# Editing a minibinder against an electron transfer flavoprotein domain

The target was an electron transfer flavoprotein domain-containing protein from Propionispora.

Target sequence: MAGIWIFSEKVEIAKRLITLGTELRQALGQPLRVFCFEAKTGLEYIDCGADEGMILREYLGYTVSYSQSIIQLALREEPAVILLDDTLRGRDLAMALAVRLPMRLVHDALQAGFDGKDLLVKRKVDGGGMVLTGRQSLPAIITLAVDAYPAAADTERAGRLIHMPLNSGGRTPLMLPGLMLGVLSDE

Starting binder: MATKKEIIDAIIERLLEYEFHFYAGDDSELSKKSREKRLKIAYKMFKKAAEREYKEIKKELNK

Modelled complex:
Amino acid sequence: MAGIWIFSEKVEIAKRLITLGTELRQALGQPLRVFCFEAKTGLEYIDCGADEGMILREYLGYTVSYSQSIIQLALREEPAVILLDDTLRGRDLAMALAVRLPMRLVHDALQAGFDGKDLLVKRKVDGGGMVLTGRQSLPAIITLAVDAYPAAADTERAGRLIHMPLNSGGRTPLMLPGLMLGVLSDE
Amino acid sequence: MATKKEIIDAIIERLLEYEFHFYAGDDSELSKKSREKRLKIAYKMFKKAAEREYKEIKKELNK
């Protein structure tokens, strides 16, 4: 199933991302999923418009890299959009995902929409001295300026709270497009 | 088997292709110069990210 996924370590930022996510959900006709660290936060995201609050397994007393969990899930479920914030951590996560997933990176976005064919995105470029509107095909990873949208308000939408699926317990080989990852050299 | 250089170059090339297509509808001569500047900046950013993630991929494969 395709979908629109949101992740942020900060609840207040995630609620701002939900505002854009809701617009994209309407335009794409796909469900909106927001990752969370605990059930209470997931319920808050559902109240703000998420169709799914997905609880990261790392919160259950084990520390695991968020990027690895999201990457593994994205390889299986193939989301149409992953929407992240433009904090230092959000940018680092976006780059980790963009390197490992066959998804287009749209970084430094101020606005995004979907016109039925492509994303239409307004971006800061040239170190912030210029704003450019451009097009990008799906699937895409978007980093959004934290002040670009207001925080989503409570709604009356129904949604589901779900746990992230259990990993296989070992390393699943990550595939980079056009490369075999079984053996690497340092040359 | 792929070498480190081949892997990093492939990652960078893929990411630059996405950046190029973002600007594809803006082909004027002035836009071409601006696009070249943006791709140069993007190259530096993608190279740094690819090198960082290569280290993480190596760790994952060596477990």

Everything said here about structure and binding comes from computed predictions, not measurements.

## A2V + M45E + K58L

We made A2V + M45E + K58L, and the binder was predicted to bind less readily than the starting design, our template. V2 settled against the target's L179 and V183, and E45 traded packing on the target's H107 for a salt bridge with its R91. But L58 lost the lysine's contacts with the target's L184 and D186. The losses apparently outweighed the gains.

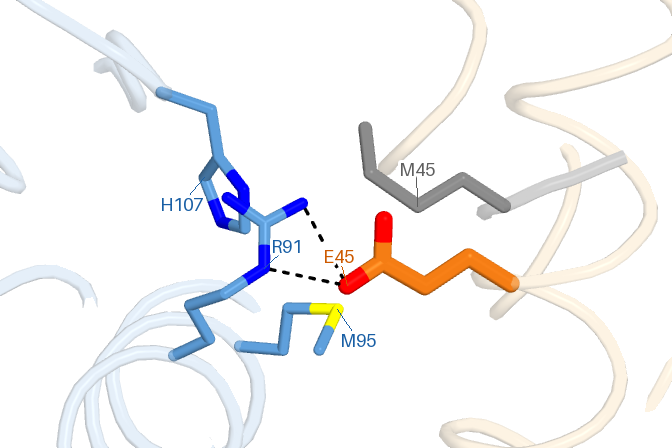
M45E near the target's R91, M95 and H107, with the old side chain gray, the new one orange and target residues blue. Each close-up shows one of several predicted models, with close polar atoms joined by dashes; the discussion ignores those that don't recur across predictions.

## F22I + K58M + E60L

When we introduced F22I + K58M + E60L, we saw far looser predicted binding. The binder's F22 had rested on the target's V121, R123 and G134, while its K58 and E60 had each formed a salt bridge. The variant could not be placed reliably, so we could not tell which loss mattered.

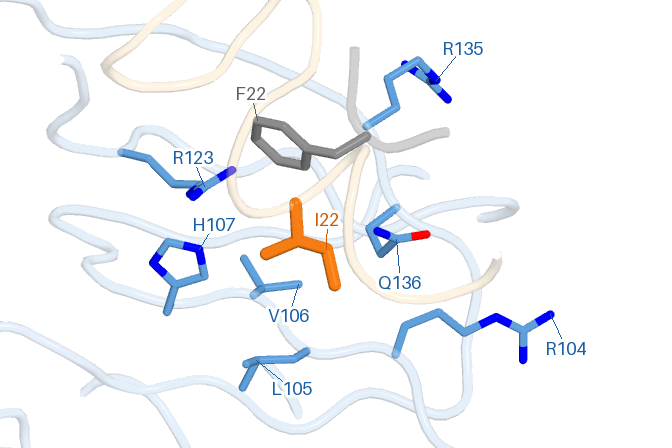
F22I, overlaid on the template's pose, near the target's V106, R123 and R135.

## R38Y

With R38Y, the binder was expected to hold the target less firmly. Arginine had touched only the target's V125, whereas tyrosine also reached its D126 and M130. Elsewhere, the binder's L15 left the target's A98. The broader contact did not pay, perhaps because a rigid ring fitted awkwardly here.

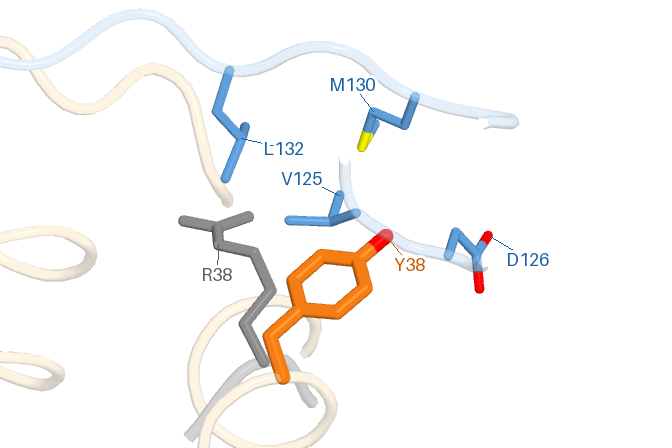
R38Y beside the target's V125, D126 and M130.

## R38L

We tried R38L, and the binder was predicted to bind more readily. Leucine kept the packing on the target's V125 and added its D126. A smaller side chain may have suited this spot better than arginine or tyrosine. This variant became the template.

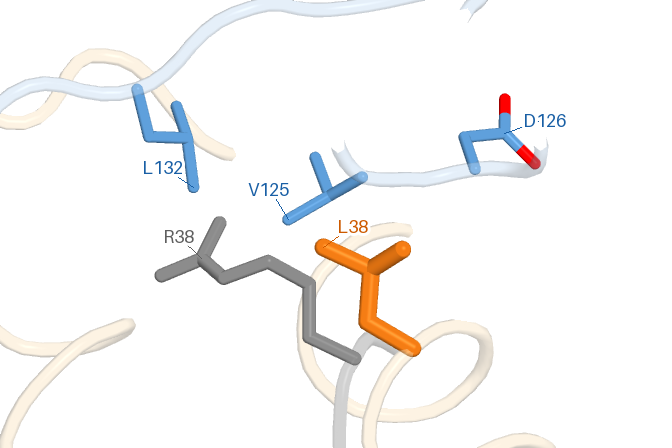
R38L beside the target's V125, D126 and L132.

## Y23L + E53D + E60R

Introducing Y23L + E53D + E60R gave much looser modelled binding, with no dependable pose. The binder's Y23 had covered the target's L132, and its E53 and E60 had both paired with the target's R100. Shortening one acid and reversing the other's charge may have undone that pairing.

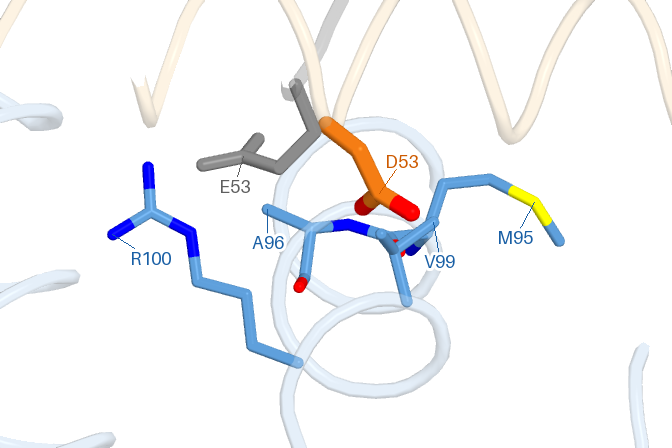
E53D, overlaid on the template's pose, near the target's A96, V99 and R100.

## L15V + A49I + A50V

With L15V + A49I + A50V, the predicted hold was far weaker, and the binder's placement uncertain. The original residues had sat at the target's helix, grazing its A98, resting on M95 and brushing V99, respectively. All three replacements were beta-branched, a shape that helices tend to accommodate poorly.

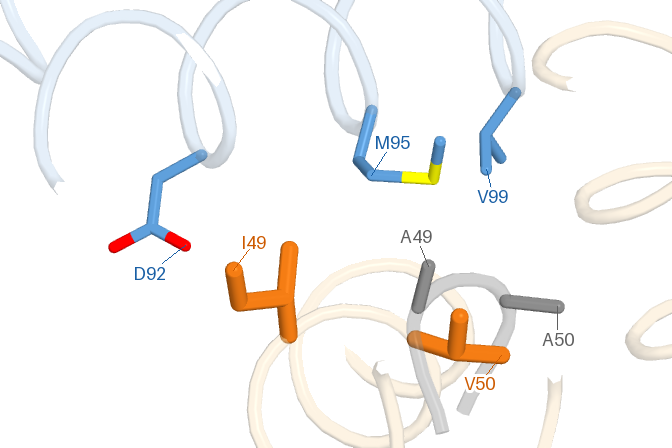
A49I and A50V, overlaid on the template's pose, near the target's D92, M95 and V99.

## E6F + R14Y + E53V

We made E6F + R14Y + E53V, and the binder was expected to bind far less readily. No convincing pose emerged. The binder's E6 had made no lasting contact, but its R14 had hydrogen-bonded to the target's backbone at A98 and V99, and its E53 had paired with the target's R100. Removing both polar anchors was a plausible cause.

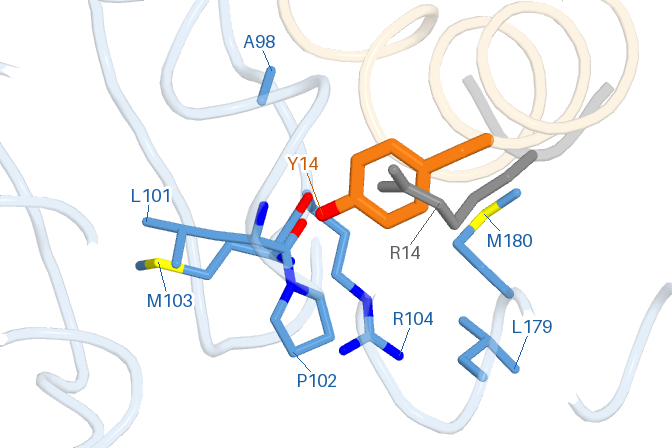
R14Y, overlaid on the template's pose, near the target's A98, L101 and M103.

## R14K + D26V + L38E

When we introduced R14K + D26V + L38E, we saw tighter predicted binding. The pose shifted. K14 kept the hydrogen bond to the target's V99 backbone and lay against its P177. V26 packed on the target's L132 and T133, where aspartate had found no steady partner. E38 stayed on the target's V125 and added a hydrogen bond to its D126 backbone. Any of these could have helped, and all three entered the template.

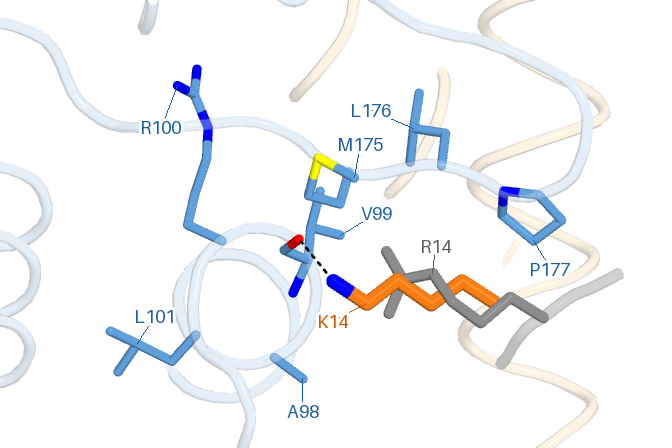
R14K, with the old binder overlaid on the new pose, near the target's A98, V99 and P177.

## G25N + A49Y + E60R

With G25N + A49Y + E60R, the binder was predicted to hold the target more firmly. N25 preserved the backbone pairing with the target's R135. Where alanine had touched only the target's M95, Y49 spread across its D92, M95 and A96 and hydrogen-bonded to its R100. R60 gave up a salt bridge and sat near the target's like-charged R100 and R171, packing on the latter. The tyrosine may have offset that repulsion, though no variant isolated it. We carried all three forward.

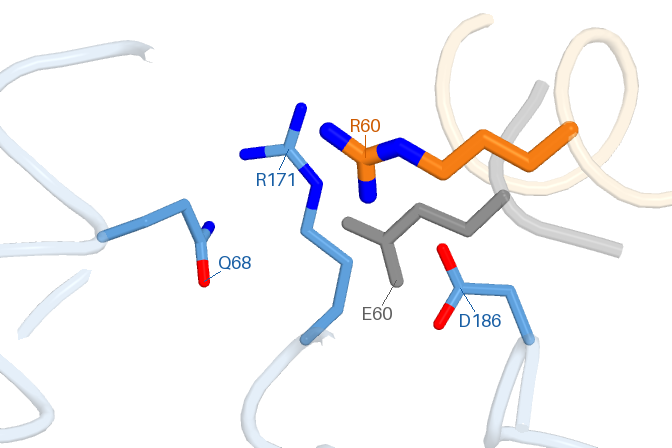
E60R, with the old binder overlaid on the new pose, near the target's Q68, R171 and D186.

## K14R + N25Q + D27Y

We tried K14R + N25Q + D27Y, and the binder was predicted to bind less readily. R14 added hydrogen bonds to the target's backbone at A98 and L101, and Q25 stayed with the target's R135. Y27, however, lost all of the aspartate's contacts with the target's T133, including a backbone pairing. Loosening this loop may have cost more than the arginine gained.

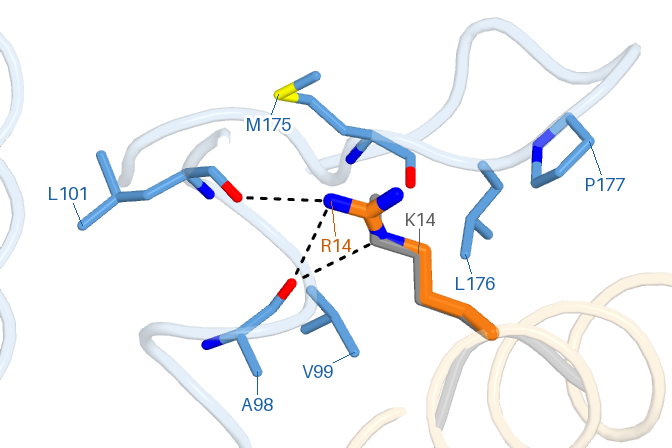
K14R near the target's A98, V99, L101 and M175.

## E19D + E36K + E38L

Introducing E19D + E36K + E38L gave far looser computed binding and no trustworthy pose. The binder's E36 had lacked a steady partner, and leucine had served at position 38 before, although it could not replace glutamate's hydrogen bond. That left suspicion on D19, possibly too short to engage the target's H107 and R123 as E19 had.

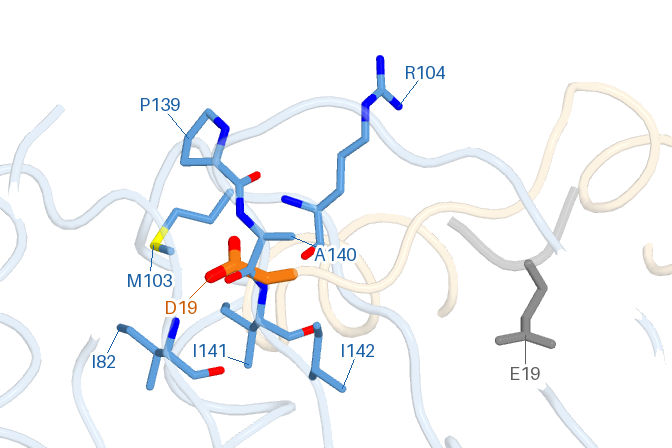
E19D, overlaid on the template's pose, with the target's M103, R104 and I141.

## D27M + M45I + F46Y

With D27M + M45I + F46Y, the modelled hold was much weaker. M27 kept the backbone pairing with the target's T133 but lost a second hydrogen bond there. Y46 stayed on the target's M95 and hydrogen-bonded to its H107. I45 lost methionine's contacts with the target's R91, M95 and H107, suggesting that this position needed reach as well as hydrophobicity.

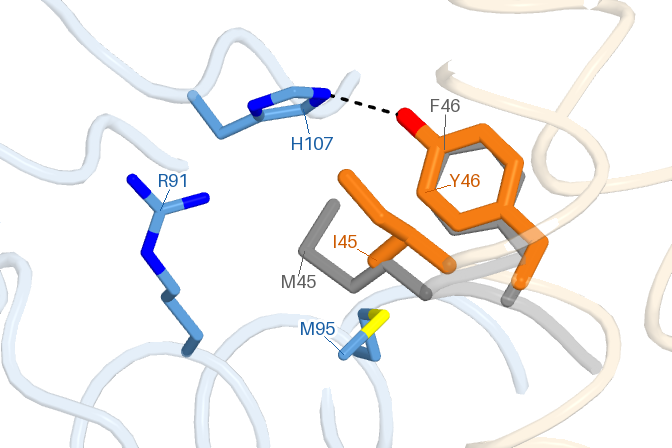
F46Y and M45I beside the target's R91, M95 and H107.

## D27T + L30H + E38D

We made D27T + L30H + E38D, and the binder was expected to bind less readily. T27 retained both hydrogen bonds to the target's T133, and D38 kept glutamate's contacts. H30 still touched the target's L132 but lost its V125, perhaps covering this nonpolar patch less well than leucine. These modest changes only partly explained the decline.

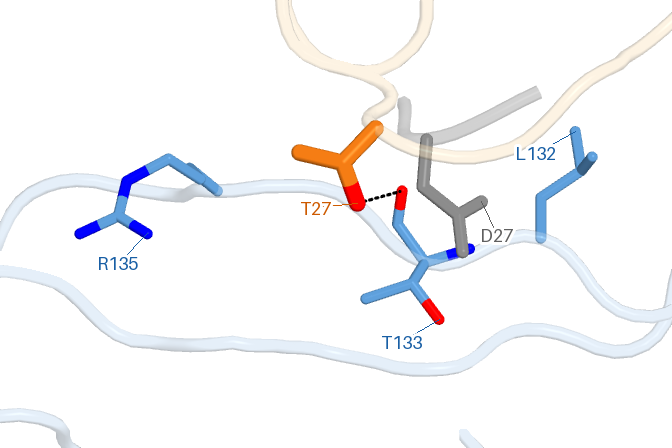
D27T beside the target's L132, T133 and R135.

## Y18W + E19K + N25Q

When we introduced Y18W + E19K + N25Q, we saw far looser predicted binding, and the pose was unresolved. The binder's Y18 had hydrogen-bonded to the target's backbone at A98 and M103, through a hydroxyl that tryptophan lacks. K19 put a positive charge where glutamate had paired with the target's R123. Either seemed a likelier cause than Q25, since N25 had bonded through its backbone.

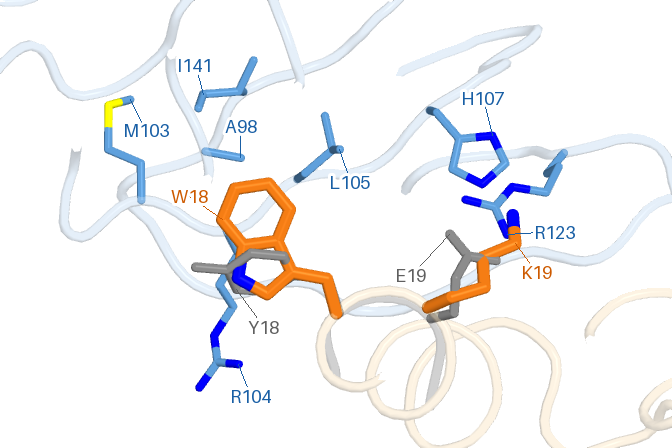
Y18W and E19K, overlaid on the template's pose, near the target's A98, M103, H107 and R123.

## M1I + F22Q + Y49Q

With M1I + F22Q + Y49Q, the binder was predicted to hold the target far less firmly. The pose moved, and binder position 1 remained without a steady contact. Q22 hydrogen-bonded to the target's R135 backbone but lost the ring's packing on its V106 and R123. Q49 kept only the target's M95. Losing two broad aromatic surfaces probably drove the decline.

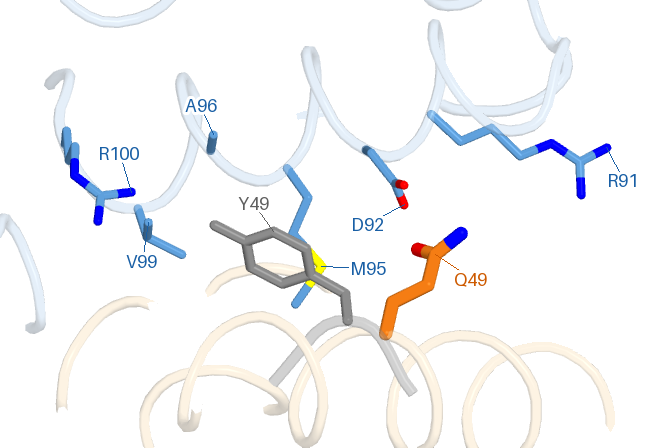
Y49Q near the target's D92, M95, A96 and R100.

## What this target wanted

The best design was the template left by G25N + A49Y + E60R. It differed from the start by R14K + G25N + D26V + R38E + A49Y + E60R, and its predicted binding was far better, with a confidently modelled interface.

Final binder: MATKKEIIDAIIEKLLEYEFHFYANVDSELSKKSREKELKIAYKMFKKYAEREYKEIKKRLNK

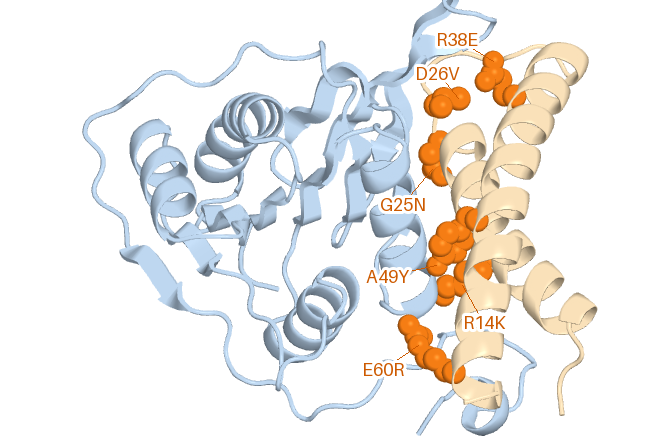
The final complex, with the target pale blue, the binder pale orange and side chains that differ from the start as orange spheres.

Most edits came in groups, so the preferences at single positions remained inferences. Against the target's helix around M95 and V99, the predictions favored nonpolar packing from the binder's L15, M45 and F46, a broad tyrosine at 49, and lysine at 14 to reach the target's backbone. The binder's acidic E53 complemented the target's R100.

Along the target's strands, they favored the binder's aromatic Y18, F22 and Y23, with a full-length glutamate at 19 for the target's H107 and R123. They also favored a loop that paired with the target's backbone at T133 and R135, while the binder's V26 and L30 covered the target's L132. Binder position 38 did well with leucine or glutamate against the target's V125.

The predictions argued against tyrosine at binder positions 27 or 38, beta-branched replacements at the helical contacts, shortening or reversing the acid at 19, and giving up the rings at 22 and 49.